# A helical minibinder against TsaE

A tryptophan, with its broad indole ring, sits on a strand of the target, near exposed aliphatic side chains and several acidic ones. The target is TsaE, a tRNA threonylcarbamoyladenosine biosynthesis protein from Rhodobacterales, and the binder has 73 residues. Every structure and outcome here is a prediction, and none rests on a binding measurement.

Target sequence: MSDGSAAPLSDLPPCHAHLRLASPEAMSEFAEALAPLLEPGDVLALSGDLGAGKTHFARGVIRTRLAQIGRVEDIPSPSFTLVQIYEACPCEIWHVDLYRLGDPRDVDELGLIDAFETEICLIEWPERMIADLPTRTIWLSFLYDQSAPDQRHIRLCASQDHPKLPQLCALAERYP

Starting binder: RVILRLIRLMRRLKRKKEIRRLGREILREFSEVDDDLFEEEFDAVEDAVNEDPENDEKIIKALERMLEKIKEQ

Predicted complex (target, then binder):
Amino acid sequence: MSDGSAAPLSDLPPCHAHLRLASPEAMSEFAEALAPLLEPGDVLALSGDLGAGKTHFARGVIRTRLAQIGRVEDIPSPSFTLVQIYEACPCEIWHVDLYRLGDPRDVDELGLIDAFETEICLIEWPERMIADLPTRTIWLSFLYDQSAPDQRHIRLCASQDHPKLPQLCALAERYP
Amino acid sequence: RVILRLIRLMRRLKRKKEIRRLGREILREFSEVDDDLFEEEFDAVEDAVNEDPENDEKIIKALERMLEKIKEQ
């Protein structure tokens, strides 16, 4: 059970799908297809090394949801701010990057635990708060392709009983 | 950091839609501007909240002044 994720295998839910993203455009298309499936209370853990596609994917999700309500906004990386928040329908989207989180206990100060219950949360570097993530968290582990520099792989892991798992697996079949 | 203080204030005032909108806008600006430069401006926001958390107009004015200062950078 190898992947490029920093998270230990024992901390992840079972993996159900593997996606091959042949290009940055394919990554954008995947984000655009996944975005409408997300609902209040959904948490996506976006794991992987720097440059593996996490921020690109998150921006695609956010851009798609904002466009659904007629908005176009700048979507800056939250690497310095830790959090960026977007007003989207029917809830906020919290885009979180925990790479620069100093004290792991500061997770409570960010209000993430409360946001998990009512908002859509996209969390980069989720390993920094793994014990606080709800069991319903969907894990996307982003990996570089070994030989093709523009390709990426995503491993999709979630609880077996996650209500969105059939839709997520069907979507993943589009990226063999 | 001013960012953490801002997020805590936004949590405290979660039902204050316009205040939260201004908070999100300031948070956007901090992706390009060092938030530590604006401790005094945020102190003024906190002072307005502590004086009367239901005085939306005063809190909004403090946030708008802070945002103006940030955009001058």
């Amino acid at each position: 059970m190898s992947d490029g994720s920093a998270a230990p295998l024992s901390d992840l839910p079972p993996c159900h799908a593997h996606l091959r993203l042949a290009s940055p455009e394919a990554m954008s298309e995947f984000a655009e297809a996944l975005a409408p499936l997300l609902e209040p209370g959904d948490v996506l853990a976006l794991s992987g090394d720097l440059g593996a596609g996490k921020t690109h994917f998150a921006r695609g999700v956010i851009r798609t949801r904002l466009a659904q309500i007629g908005r176009v906004e700048d979507i800056p990386s939250p690497s310095f701010t830790l959090v960026q928040i977007y007003e989207a329908c029917p809830c906020e989207i919290w885009h979180v990057d925990l790479y620069r989180l100093g004290d792991p206990r500061d997770v409570d100060e960010l209000g993430l635990i409360d946001a998990f219950e009512t908002e859509i949360c996209l969390i980069e570097w989720p390993e920094r708060m793994i014990a606080d993530l709800p069991t319903r968290t969907i894990w996307l582990s982003f990996l570089y392709d070994q030989s093709a520099p523009d390709q990426r792989h995503i491993r999709l892991c979630a609880s077996q009983d996650h209500p969105k798992l059939p839709q997520l697996c069907a979507l993943a079949e589009r990226y063999p | 950091r001013v960012i953490l203080r801002l997020i805590r204030l936004m949590r405290r005032l979660k039902r204050k839609k316009e205040i939260r909108r201004l908070g999100r806008e300031i948070l956007r600006e901090f992706s390009e501007v060092d938030d530590d430069l604006f401790e005094e401006e945020f102190d003024a926001v906190e002072d307005a909240v502590n004086e009367d958390p239901e005085n939306d107009e005063k809190i909004i004015k403090a946030l708008e002044r802070m945002l103006e200062k940030i955009k001058e950078q």

Each candidate makes two replacements in the best design so far and is compared with it, so neither replacement can be judged alone.

## The two contact helices

The first candidate combines Met10Phe in helix 1 with Leu27Thr in helix 2. Met10 only grazes the target's Ile85, while Leu27 rests against target Gln84 and hydrogen-bonds to it through its own backbone. Predicted binding is much weaker. The binder cannot be placed reliably, so the new contacts are unknown.

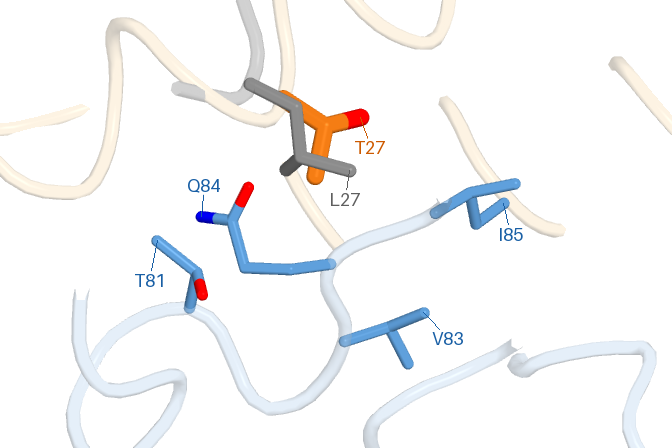
Leu27Thr near target Val83, Gln84 and Ile85, with the old side chain gray, the new one orange and target residues blue. Here and below, any dashes link polar atoms that lie close in one sampled model; the discussion ignores those that don't recur across predictions.

Next come Arg11Leu and Phe30Ser. Arg11 forms a salt bridge with the target's Asp114, hydrogen-bonds to its Asp108 backbone and touches its Gly111; Phe30 brushes target Thr81. This candidate is predicted to bind more weakly. Leu11 meets target Trp94 and Gly111, and Ser30 stays peripheral. The added nonpolar contact may not repay the lost polar bonds.

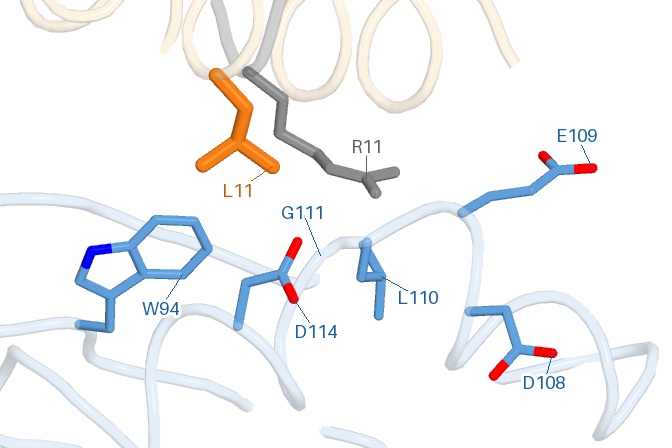
Arg11Leu with target Trp94, Asp108, Gly111 and Asp114.

Ile3Val shortens a side chain lying against target Thr81, and Leu37Asp puts a charge in helix 3, at a position without steady target contact. The pair is predicted to bind far more weakly, and no dependable complex emerges. Aspartate, a poor helix former, might unsettle the binder itself.

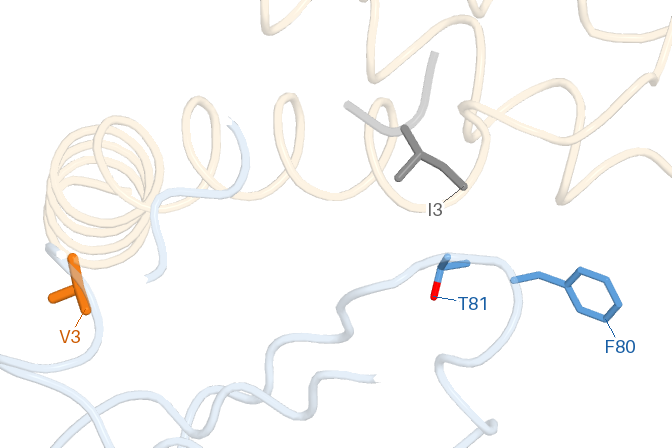
Ile3Val, laid onto the earlier design's pose, beside target Phe80 and Thr81.

## The N-terminus and the acidic side chains

Arg1Met and Arg8Lys alter, respectively, a hydrogen bond donor to the target's Phe80 backbone and the salt bridge partner of its Glu109. Much weaker binding is predicted. Met1 merely skims target Phe80 and Leu82, and Lys8 hardly reaches Glu109. Losing these polar links probably outweighs a new bridge from binder Arg24 to target Glu87.

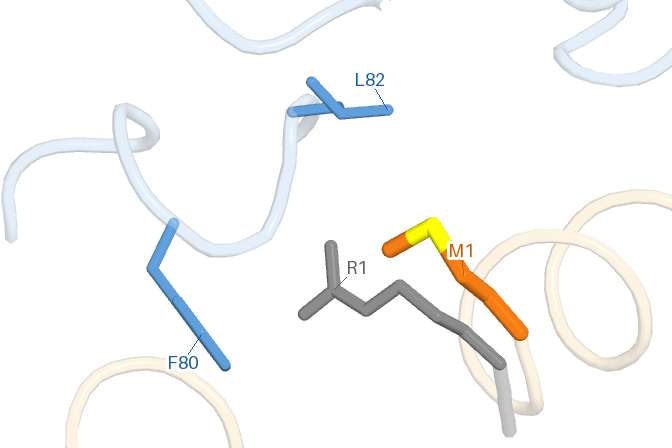
Arg1Met beside target Phe80 and Leu82.

Arg1Tyr changes that same donor, this time with Arg24Lys, where the arginine lies against target Ile85. Again the design is predicted to bind far more weakly. With no trustworthy arrangement to inspect, the loss of Arg1 is only a suspect.

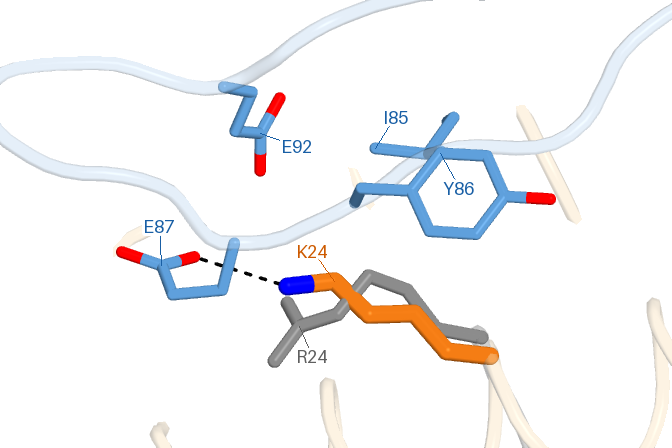
Arg24Lys among target Ile85, Tyr86, Glu87 and Glu92.

Arg8Gly and Arg20Lys replace the salt bridge partners of target Glu109 and Glu92. Predicted binding is essentially unchanged, and the starting design stays. Gly8 loses contact, but Lys20 keeps its bridge. Binder Ile7 and Arg11 now reach target Trp94, and binder Arg24 pairs with target Glu87. The Glu109 bridge seems dispensable here, which points toward Arg1Met in the earlier loss with Arg8Lys.

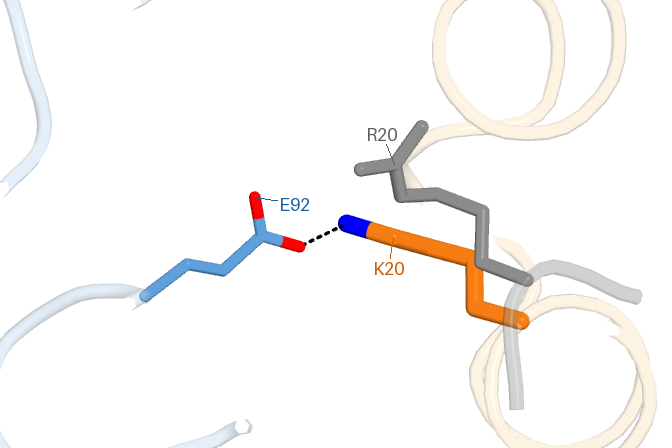
Arg20Lys with target Glu92.

## Helix 2 along the strand

Arg20Tyr removes the charge facing target Glu92, while Leu27Phe enlarges the side chain against target Gln84. The result is predicted to bind much more weakly. Its position is uncertain; a lost salt bridge and crowding at the strand are both plausible causes.

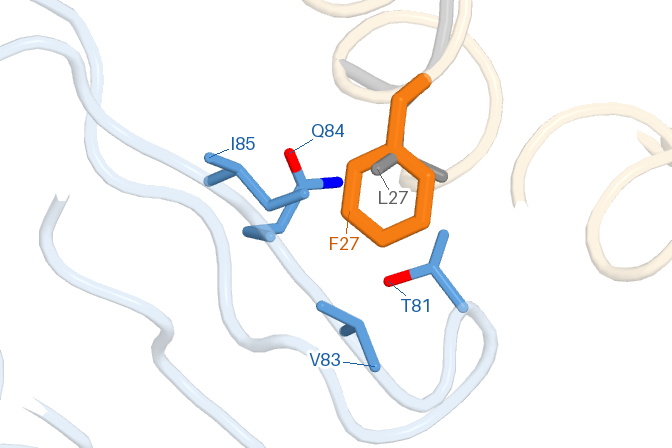
Leu27Phe, laid onto the earlier design's pose, near target Val83, Gln84 and Ile85.

The following candidate carries Arg28Asn and Ser31Phe. Arg28 forms a salt bridge with the target's Glu73, lies against its Pro76 and Tyr86, and hydrogen-bonds to its Gln84 and Ile85 backbone. Ser31 also touches target Pro76. Predicted binding weakens sharply, with no settled pose. Asparagine is probably too short to span arginine's partners, and phenylalanine may crowd the proline.

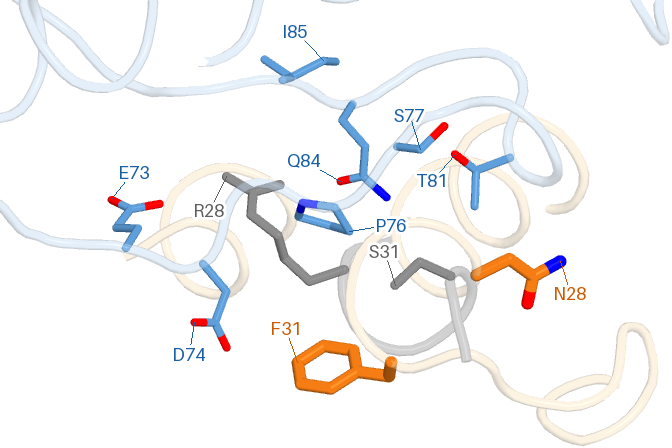
Arg28Asn and Ser31Phe, laid onto the earlier design's pose, near target Glu73, Pro76 and Gln84.

Arg8Lys returns opposite target Glu109, joined by Leu27Gln beside target Gln84. This design is also predicted to bind far more weakly and cannot be placed with confidence. Since position 8 tolerated glycine, the polar side chain at 27 is the likelier cause.

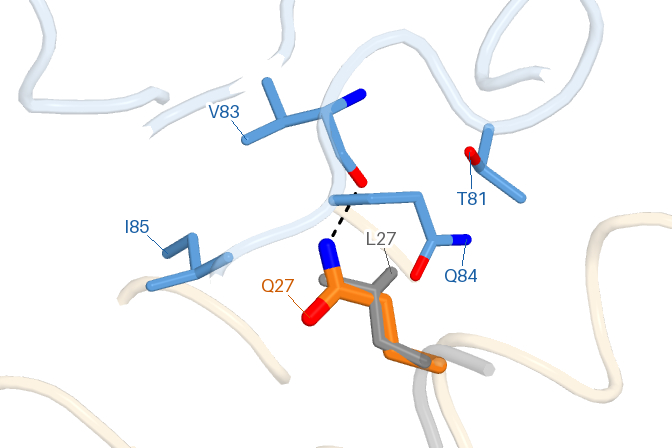
Leu27Gln near target Val83, Gln84 and Ile85.

Leu27Ala shrinks the residue against target Gln84, and Ser31Tyr enlarges the one against target Pro76. The prediction is much weaker binding, without a reliable complex. A gap at 27 or a clash at 31 could explain it.

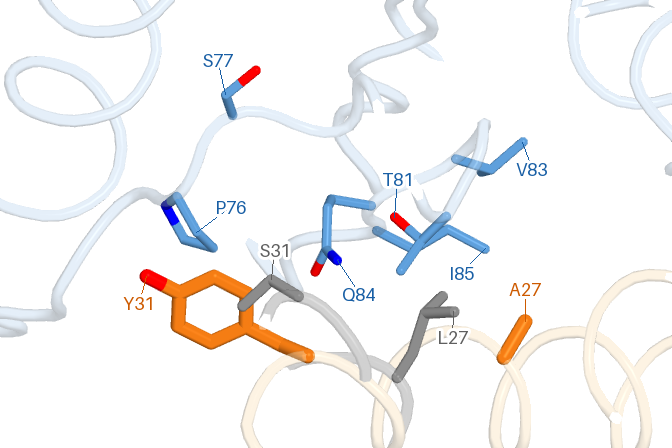
Leu27Ala and Ser31Tyr near target Pro76, Gln84 and Ile85.

## Helix 1 and the surface around Leu110

Arg1Ser comes with Leu4Val; the old residues hydrogen-bond to the target's Phe80 backbone and touch its Leu110, respectively. The candidate is predicted to bind far more weakly. Val4 still meets target Leu110 and adds Glu109, whereas Ser1 holds no steady contact, again suggesting that Arg1 matters.

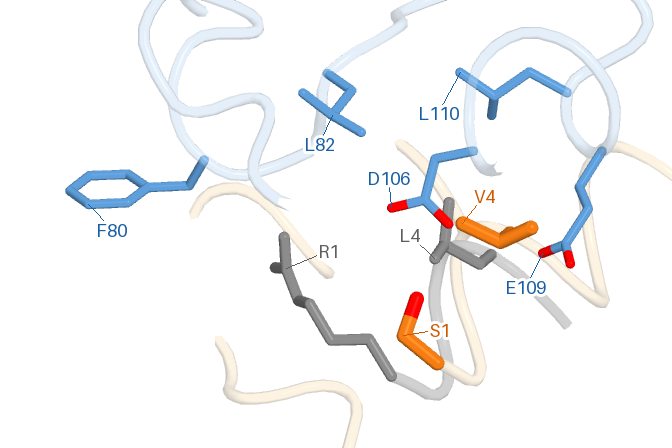
Arg1Ser and Leu4Val with target Phe80, Glu109 and Leu110.

Ile7Val trims a side chain touching target Val83 and Leu110, and Ser31Ala removes a hydroxyl beside target Pro76. This pair is predicted to bind more tightly and becomes the best design so far. Val7 sits against target Trp94 and Leu110, while Ala31 keeps the proline contact. Valine may fit this nonpolar surface better, and alanine favors a helix more than serine does.

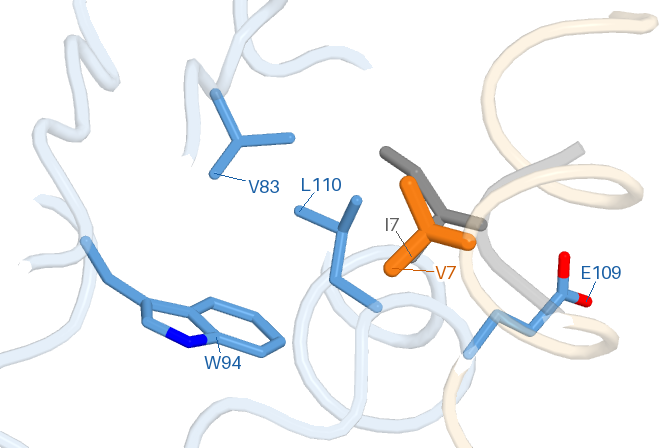
Ile7Val with target Val83, Trp94 and Leu110.

## Positions facing Gly111, Gln84 and Ile85

On this new background, Arg11Leu is paired with Leu27Val. Arg11 touches target Gly111 and bridges to target Asp114; Leu27 now leans on target Ile85, retaining its backbone bond to Gln84. Binding is predicted to be much weaker. Leu11 again meets target Trp94 and Gly111. Val27 keeps the backbone bond but lies against Gln84 instead, and binder Arg28 loses its hydrogen bond to Ile85. Helix 2 may sit less well, and the Asp114 bridge is gone.

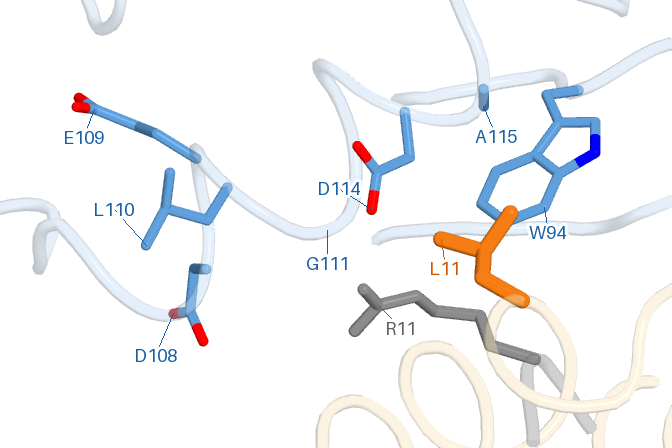
Arg11Leu with target Trp94, Gly111 and Asp114.

Arg20Leu replaces the partner of target Glu92, and Leu27Phe the residue against target Ile85. Far weaker binding is predicted, with the placement unresolved. As with Arg20Tyr and Leu27Phe, lost charge and added bulk cannot be separated.

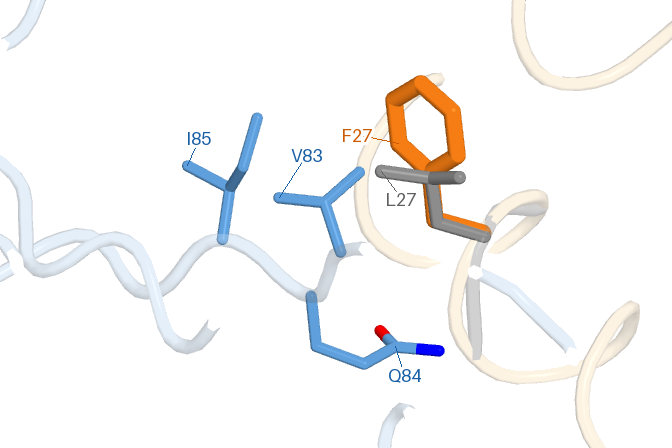
Leu27Phe, laid onto the earlier design's pose, beside target Val83, Gln84 and Ile85.

Leu4Val shortens a residue now touching target Asp106 and Leu110, while Arg11Asn replaces the one at target Gly111 and Asp114. The design is predicted to bind more tightly, and both replacements are carried forward. Val4 keeps the Asp106 contact, Asn11 hydrogen-bonds to the target's Leu110 backbone, and binder Arg24 gains a bridge to target Glu92. Unlike leucine, asparagine offers a polar bond, which may offset the lost salt bridge.

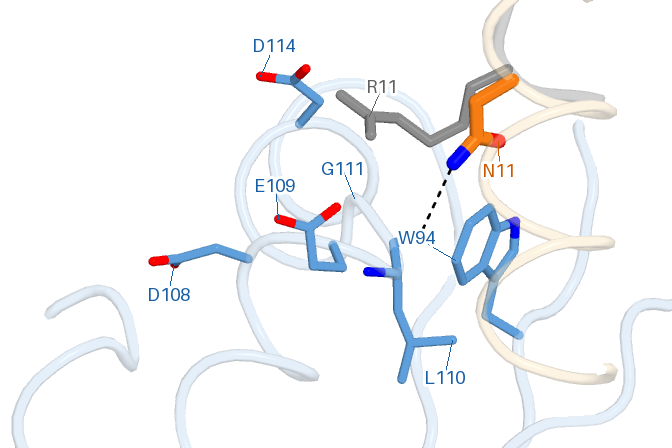
Arg11Asn with target Trp94, Leu110, Gly111 and Asp114.

Arg15Lys changes a loop residue with no steady target contact, and Arg28Asn changes the one linking target Glu73, Pro76, Gln84, Ile85 and Tyr86. This candidate is predicted to bind more weakly and is set aside. Lys15 remains free. Asn28 touches Pro76 and bonds to Gln84 through its own backbone, but loses the other partners, which probably explains the decline.

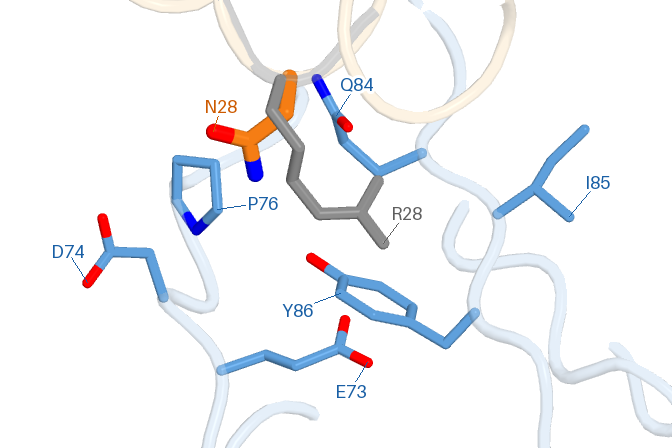
Arg28Asn among target Glu73, Pro76, Gln84, Ile85 and Tyr86.

## The interface as a whole

The best design overall carries Leu4Val, Ile7Val, Arg11Asn and Ser31Ala. It is predicted to bind much more tightly than the starting design, with a confidently modelled interface.

Final binder: RVIVRLVRLMNRLKRKKEIRRLGREILREFAEVDDDLFEEEFDAVEDAVNEDPENDEKIIKALERMLEKIKEQ

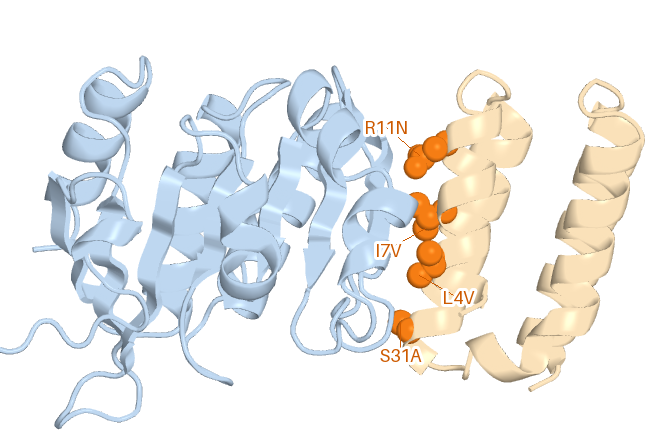
The final complex, with the target pale blue, the binder pale orange and side chains that differ from the start as orange spheres.

Along helix 1, the predictions favor modest nonpolar side chains: Ile3 against target Thr81, Val4 against target Asp106, and Val7 against target Trp94 and Leu110. They favor hydrogen bond donors that reach the target backbone, Arg1 at Phe80 and Asn11 at Leu110. Position 8 appears more forgiving.

Along helix 2, they favor arginine or lysine at 20 for target Glu92, Arg24 for target Glu87 and Glu92, Leu27 against target Ile85, the long reach of Arg28 to target Glu73 and the strand, and a small residue at 31 beside target Pro76. Although every replacement was tested in a pair, the pattern argues against replacing Arg1, Leu27 or Arg28, removing the charge at 20, or placing leucine at 11 or an aromatic ring at 31.